# Mutating a minibinder against a Leptospira TPM domain-containing protein

The target is a TPM domain-containing protein from Leptospira.

Target sequence: MSESTSRFSRFLTHLSASVTEFLVTPLGHAFEFNLLGKYFKKEDLKRIGEIVSESENLHRGEIRVAIETKLPLSQIWSGKSARDRALEMFSFLKIWDTEENTGILVYLLLAERKIVILADRGIYGKIGQRQLDEIAREIGEGFKTSEHRKSLAEGIRKLTEELRKHFPAGEKNPNELPDDPYLA

Starting binder: MEEKEIILSEKEKEMFIDNVGLDPDDYELTLFKVKKDKNGGTIFIRFYNKKTKEILFARVKLTKEDLAFL

Predicted complex (target, then binder):
Amino acid sequence: MSESTSRFSRFLTHLSASVTEFLVTPLGHAFEFNLLGKYFKKEDLKRIGEIVSESENLHRGEIRVAIETKLPLSQIWSGKSARDRALEMFSFLKIWDTEENTGILVYLLLAERKIVILADRGIYGKIGQRQLDEIAREIGEGFKTSEHRKSLAEGIRKLTEELRKHFPAGEKNPNELPDDPYLA
Amino acid sequence: MEEKEIILSEKEKEMFIDNVGLDPDDYELTLFKVKKDKNGGTIFIRFYNKKTKEILFARVKLTKEDLAFL
């Protein structure tokens, strides 16, 4: 009972993210709604890419941001978690494809205001999942306010500080993953 | 075609209104209805603005799999 109630509540959350247009009556005009646009303007996404690029000059980690508005509604019924989806995105975006195994995915599921940070083996040897989860939690708390780009940027800054401590940039520091956010 | 109104709790209504970018203090969710057909269906949602008296409609097309537990 509590699990099925939780799944219906989660279904409603993702269903609300599927609403893209309102028809206003009796005037007969419409206006659009876009959950991605509620959180991030086009300039915000560009700025996040720049922050990632600047961050990677300081360390050997490879940060990729992925932003997804909602899950397909059928997957809510099967119980797919944000973490399950982040693992799929990690594979799909080839975050594993770095020479030192230093790829890091920052995955945002906007409908749930949930952030998952997943890292490759090279990162986990120095930075534990608990610390990555705390950074993800802090980003998610900031999403309860109107400062969404700043919250994500602050999370990347904190991640950068940890990466710089353990994986400082050397003489060779090739960029192995795209810096711009992937929009799912 | 099969039609079914789903009764949402007041908390579910408020959450839905907020999530679609509307102020729950200003709006009521007055209809949440599923129309099913052989290929899937559509959910119809109606919002009423208590201050302006405007009515907003939203529709979401769903697959058969999306509707499996409604």
């Amino acid at each position: 009972m509590s699990e099925s109630t939780s799944r219906f509540s989660r279904f409603l959350t993702h269903l609300s993210a599927s609403v893209t247009e309102f028809l206003v009556t009796p005037l007969g005009h419409a206006f659009e709604f876009n959950l991605l646009g509620k959180y991030f303007k086009k300039e915000d996404l560009k700025r996040i890419g720049e922050i990632v690029s600047e961050s990677e000059n300081l360390h050997r980690g490879e940060i990729r941001v992925a932003i997804e508005t909602k899950l397909p509604l059928s997957q809510i019924w099967s119980g797919k978690s944000a973490r399950d989806r982040a693992l799929e995105m990690f594979s799909f975006l080839k975050i594993w494809d770095t020479e030192e195994n230093t790829g890091i995915l920052v995955y945002l599921l906007l409908a749930e205001r949930k952030i998952v940070i997943l890292a490759d083996r090279g990162i986990y040897g120095k930075i534990g999942q608990r610390q990555l989860d705390e950074i993800a939690r802090e980003i998610g708390e900031g999403f309860k306010t109107s400062e969404h780009r700043k919250s994500l940027a602050e999370g990347i800054r904190k991640l950068t500080e940890e990466l710089r401590k353990h994986f400082p940039a050397g003489e060779k520091n090739p960029n192995e993953l795209p810096d711009d956010p992937y929009l799912a | 075609m099969e039609e079914k109104e789903i009764i949402l709790s007041e908390k579910e209504k408020e959450m839905f209104i907020d999530n679609v970018g509307l102020d729950p203090d200003d709006y009521e969710l007055t209809l949440f209805k599923v129309k099913k057909d052989k290929n899937g269906g559509t959910i119809f949602i109606r919002f009423y603005n208590k201050k302006t008296k405007e009515i907003l409609f939203a529709r979401v097309k769903l697959t058969k799999e999306d509707l499996a537990f409604l």

All structures and binding changes here come from a computational model's assessment of each interface, not from measurement.

## 1. L8E+F16V+L22I

In the starting binder, Leu8 touches target Phe8 and Leu12, Phe16 lies against target Leu12, Leu15, Ser16 and Val19, and Leu22 meets target Phe22. The variant ranks far worse, so the start remains the working design. The model cannot place the mutant reliably. Lost hydrophobic packing is a plausible cause, but no single mutation can be blamed.

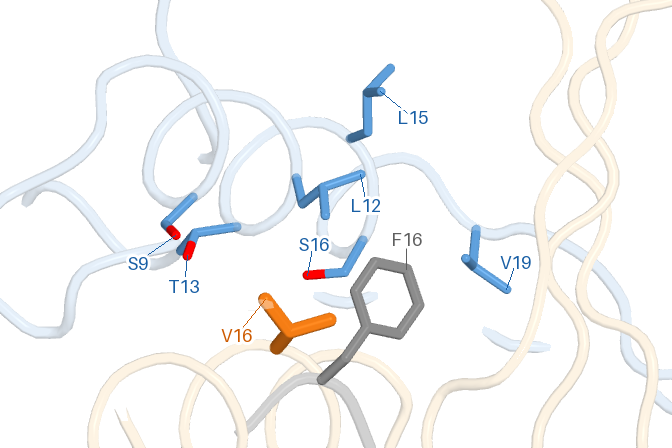
F16V near target Leu12, Leu15, Ser16 and Val19, with the old side chain gray, the new one orange and target residues blue. Dashes in these pictures mark polar contacts in a single prediction; the text follows the consensus of the predictions, so the two can differ.

## 2. F16A

This mutation changes only Phe16, on the binder's first helix, where it covers target Leu12, Leu15, Ser16 and Val19. It is predicted to be harmful and is dropped. Again no reliable binding arrangement emerges, probably because a methyl group cannot fill the space the ring occupied.

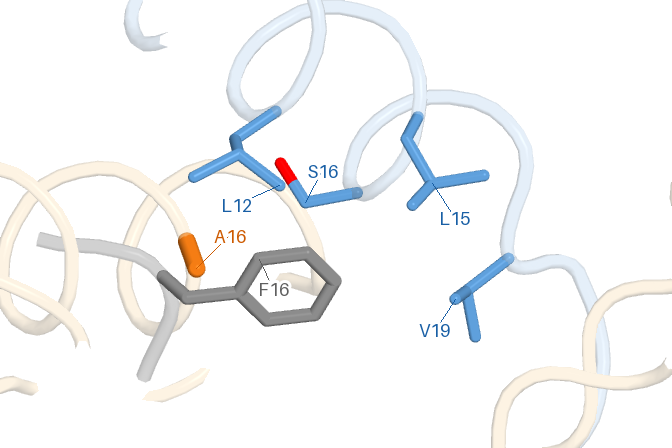
F16A beside target Leu12, Leu15, Ser16 and Val19.

## 3. F69H

Phe69, in the binder's C-terminal tail, rests on target Trp77. Histidine is expected to enhance affinity, and it joins the working design. His69 touches the same tryptophan, so the contacts do not explain the gain. A more polar ring may simply suit the chain's end.

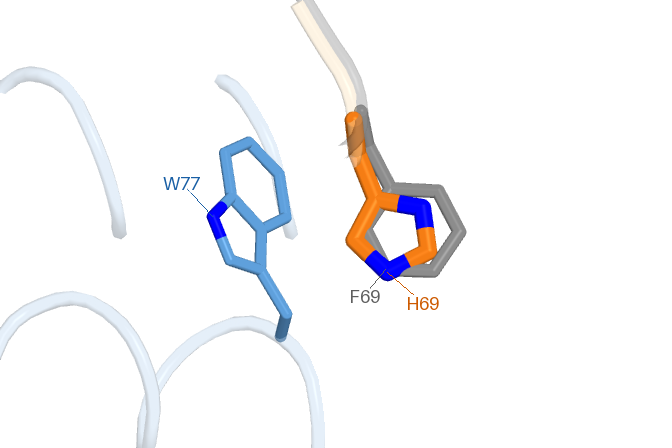
F69H next to target Trp77.

## 4. H69E

Glutamate now replaces that histidine against target Trp77. The variant scores about level with the working design, which keeps His69. Glu69 still contacts Trp77, and binder Asp18 gains a salt bridge to target Arg113. Position 69 apparently does not need a ring.

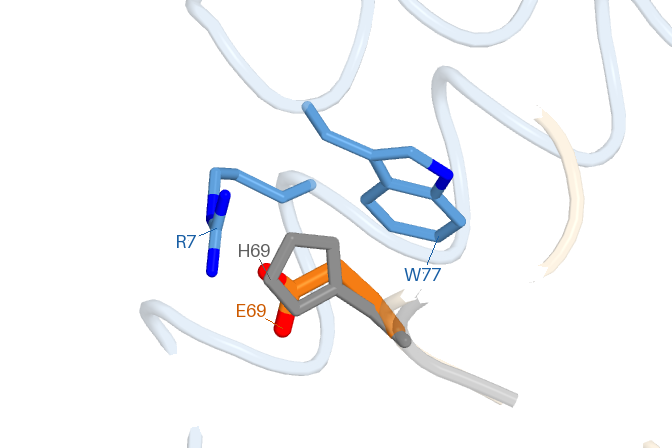
H69E with target Arg7 and Trp77.

## 5. G21F

Gly21, in the loop after the binder's first helix, only grazes target Phe33. Phenylalanine here ranks worse, and the variant is set aside. The ring reaches target Thr20, Phe33, Leu35 and Lys38, but binder Val20 and Leu22 both lose target Phe22. That loss may outweigh the added packing.

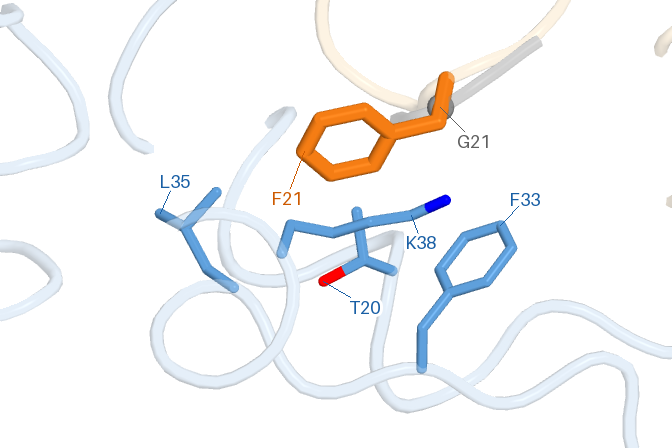
G21F among target Thr20, Phe33, Leu35 and Lys38.

## 6. F16W+F32A+L56H

Binder Phe16 and second-strand Phe32 share target Leu12 and Leu15, while fourth-strand Leu56 touches target Phe22, Val24 and Phe31. The combination is expected to reduce affinity sharply and is discarded.

Trp16 stays on its patch, hydrogen bonding to the backbone of target Leu12. Ala32 makes no lasting contact, however, and His56 retains only Val24. Thinning two hydrophobic clusters probably hurts, though the bulkier tryptophan could also contribute.

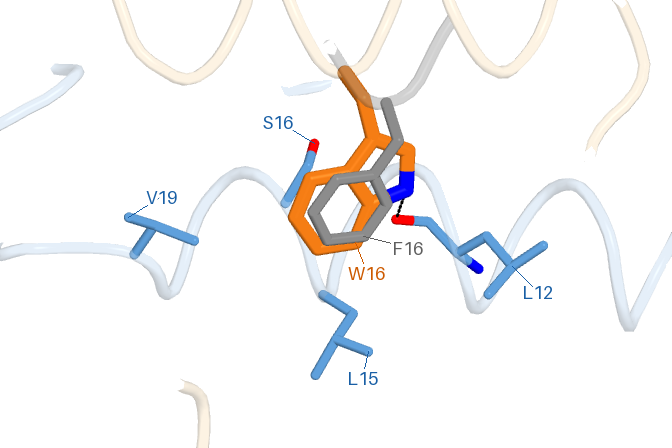
F16W against target Leu12, Leu15, Ser16 and Val19.

## 7. F57K

Phe57, on the binder's fourth strand, forms a backbone-to-backbone hydrogen bond with target Leu23. Lysine is predicted to be harmless but no improvement, so Phe57 stays. The bond survives, which likely explains the tolerance, since it uses no side-chain atoms. Binder Asp18 also gains salt bridges to target Lys38 and Arg113, without net benefit.

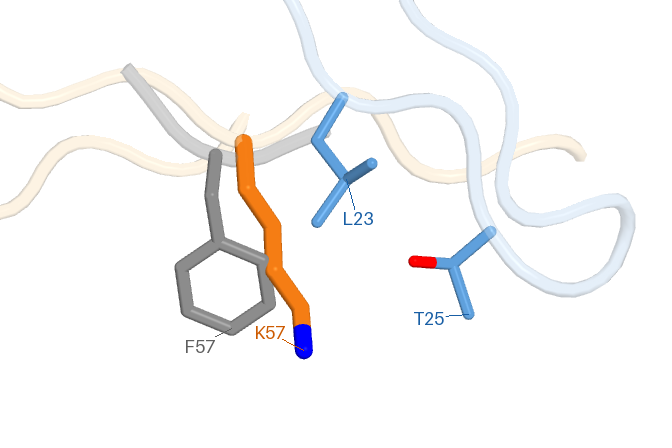
F57K alongside target Leu23 and Thr25.

## 8. D18L+I55L+L62F

First-helix Asp18 brushes target Lys38 and Arg113. On the binder's fourth strand, Ile55 hydrogen bonds through its backbone to target Thr25, and Leu62 touches target Leu15 and Leu73. The variant scores below the working design and is not kept.

Leu18 has no persistent partner, Leu55 preserves the backbone pairing, and Phe62 adds target Ser18. Removing a negative charge near basic residues, or crowding position 62, could be responsible.

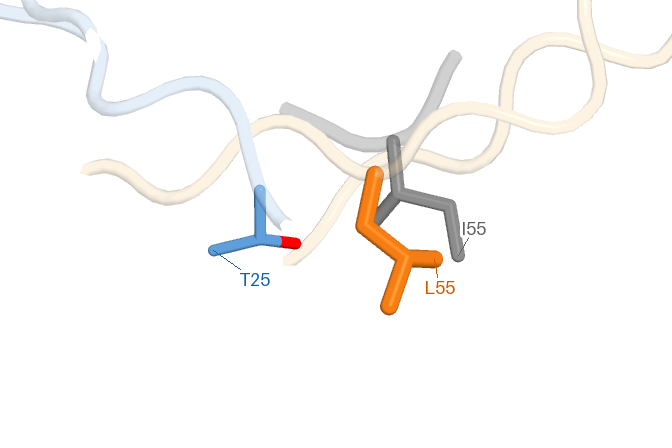
I55L beside target Thr25.

## 9. E10K+G21F+K61T

Neither first-helix Glu10 nor fourth-strand Lys61 consistently contacts the target, and binder Gly21 just skims target Phe33. This variant ranks far better, and all three mutations enter the working design.

Phe21 nestles against target Phe33, Leu35, Lys38 and Tyr39, and binder Asp18 forms a salt bridge with target Arg113. Unlike with G21F alone, binder Val20 and Leu22 hold on to target Phe22. Lys10 and Thr61 make no steady contacts, so one or both may help indirectly, perhaps by letting the ring settle without disturbing its neighbors.

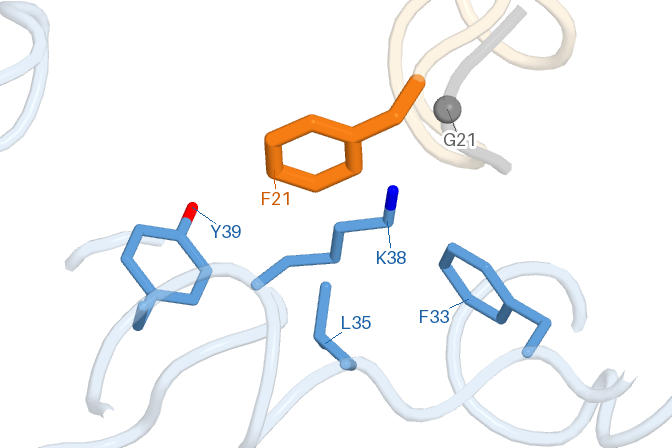
G21F among target Phe33, Leu35, Lys38 and Tyr39.

## 10. E12G+I55R+V60T

Binder Glu12 leans on target Phe8 and Leu12, Ile55 pairs with target Thr25, and fourth-strand Val60 touches target Leu15, Ser18 and Val19. The set is predicted to be very harmful and is dropped. With no dependable model of the complex, the reasons are guesses: glycine may loosen the first helix, and threonine puts a hydroxyl into a largely hydrophobic patch.

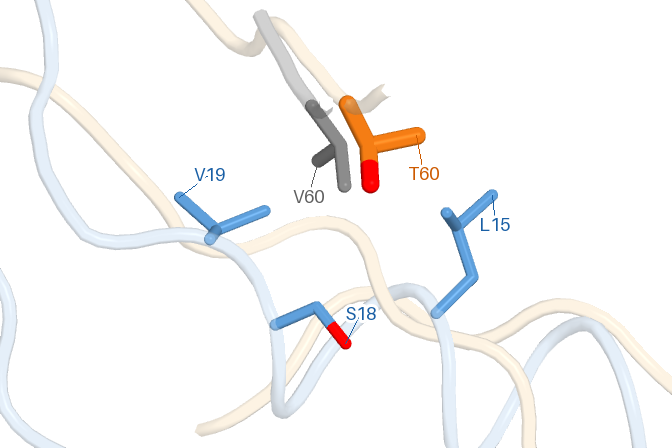
V60T, overlaid on the earlier design's pose, with target Leu15, Ser18 and Val19.

## 11. F57K

This mutation returns in the updated working design, where Phe57 still pairs with the backbone of target Leu23. The ranking hardly moves, and Phe57 is retained. Lys57 makes the same bond, again suggesting that the main chain does the work here.

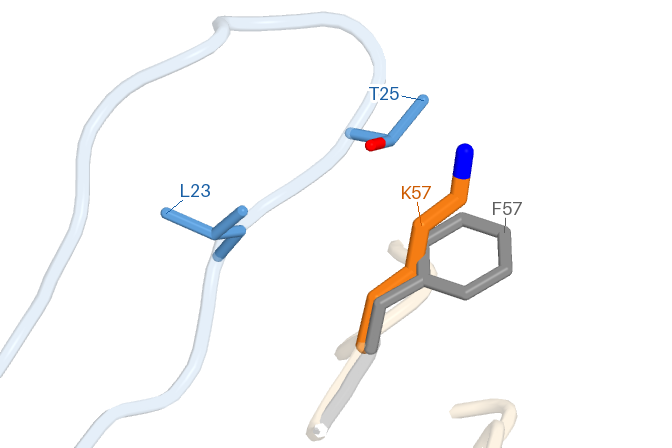
F57K with target Leu23 and Thr25.

## 12. D66F

Asp66, on the binder's second helix, hydrogen bonds to the backbone of target Leu73 and Ser74, and through its own backbone to target Trp77. Phenylalanine scores far below it and is rejected.

The ring contacts target Phe11, Leu73 and Trp77, but the hydrogen bonds vanish, and binder Ile43, Leu62 and Leu70 respectively lose those same partners. It seems to displace existing packing while removing a polar anchor.

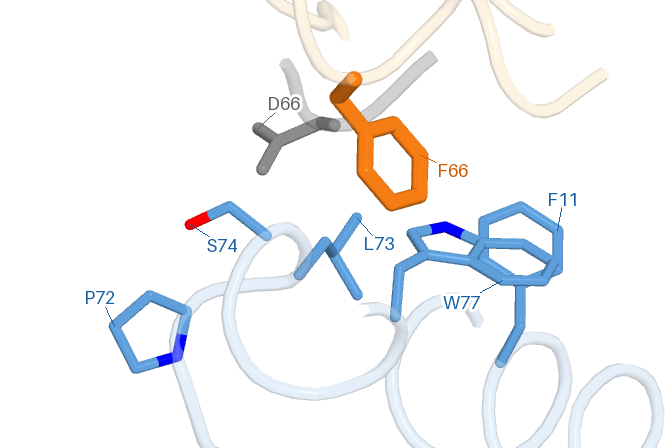
D66F near target Phe11, Leu73, Ser74 and Trp77.

## 13. E12K+V60N+L62F

Binder Glu12 contacts target Phe8 and Leu12, Val60 meets target Leu15, Ser18 and Val19, and Leu62 touches target Leu73. These mutations are expected to reduce affinity greatly, and none is kept.

The binder docks differently, with Lys12 and Asn60 disengaged and Phe62 on target Val19 and Leu23. As in variant 10, a polar residue at position 60 is suspect, but both variants also change Glu12.

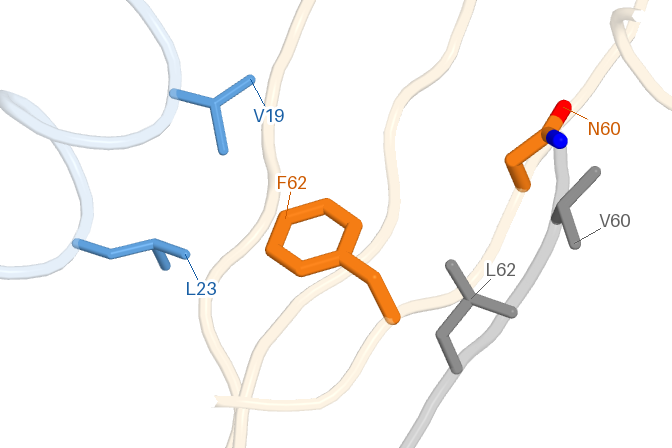
L62F and V60N with target Val19 and Leu23, the old binder overlaid on the new pose.

## 14. L22F

The binder's loop residue Leu22 sits against target Phe22. Enlarging it ranks worse, so leucine stays. The new ring moves to target Phe33, Gly37 and Lys38, while binder Val20 loses target Phe22 and binder Phe21 loses target Leu35. The extra bulk probably rearranges the loop's packing.

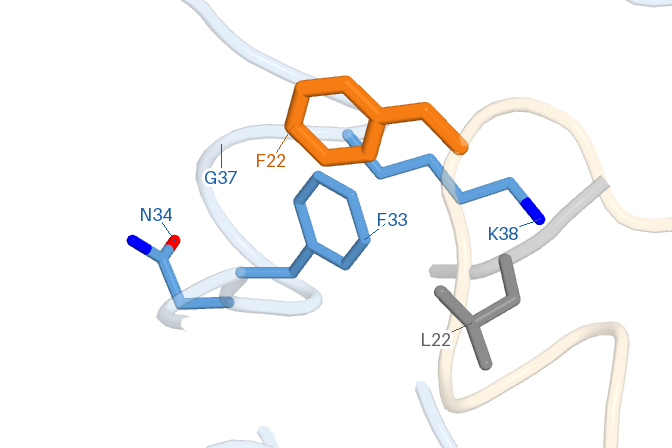
L22F with target Phe33, Gly37 and Lys38, the old binder overlaid on the new pose.

## 15. L22Y+E65Q+H69V

Binder Leu22 touches target Phe22, second-helix Glu65 lightly brushes target Ser74 and Trp77, and His69 rests on that tryptophan. The variant scores below the working design and is not adopted.

Gln65 and Val69 keep the old contacts, but Tyr22 shifts to target Phe33 and Lys38 and bonds to the backbone of target Asn34. Binder Phe21 loses target Phe33 and Leu35. The resemblance to L22F points to tyrosine, without isolating it.

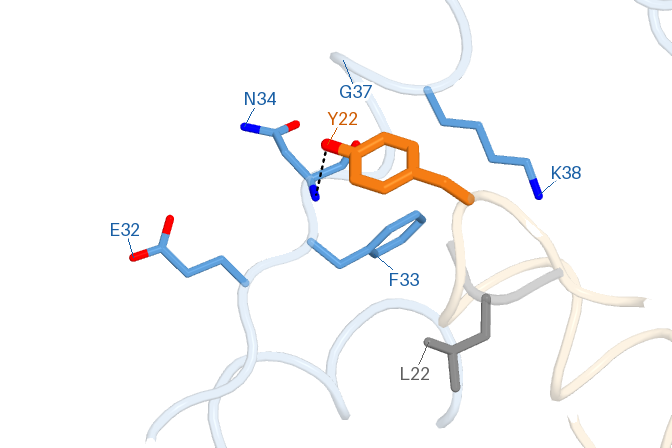
L22Y with target Phe33, Asn34 and Lys38, the old binder overlaid on the new pose.

## The final design and what the predictions favor

The best design is variant 9, carrying E10K+G21F+K61T+F69H, and it ranks far better than the start.

Final sequence: MEEKEIILSKKEKEMFIDNVFLDPDDYELTLFKVKKDKNGGTIFIRFYNKKTKEILFARVTLTKEDLAHL

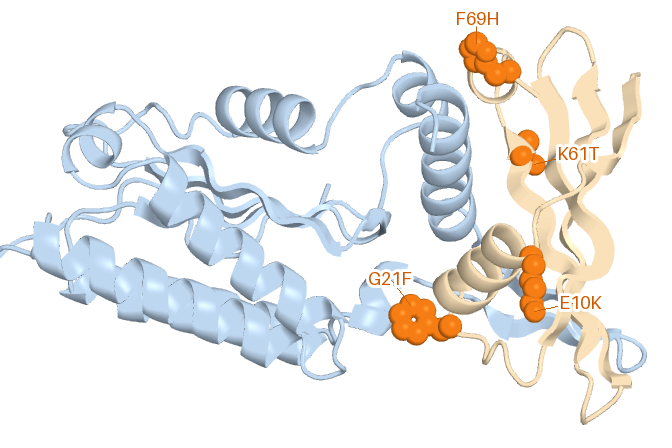
The final complex, with the target pale blue, the binder pale orange and the mutated side chains as orange spheres.

The predictions favor a hydrophobic binder face over target Phe8, Leu12, Leu15, Val19 and Phe22. Binder Phe16 has direct support, while Leu8, Phe32, Leu56 and Val60 are supported only by contacts and combined mutations. Binder positions 55 and 57 supply backbone pairing, and Asp66 provides a polar anchor.

In the binder's loop, the model prefers leucine at 22, and favors Phe21 only in the company of Lys10 and Thr61. Position 69 does better with histidine or glutamate than with phenylalanine, and 57 tolerates lysine. The changes to avoid are shrinking Phe16, placing aromatic rings at 22 or 66 and, less certainly, making 56 or 60 polar.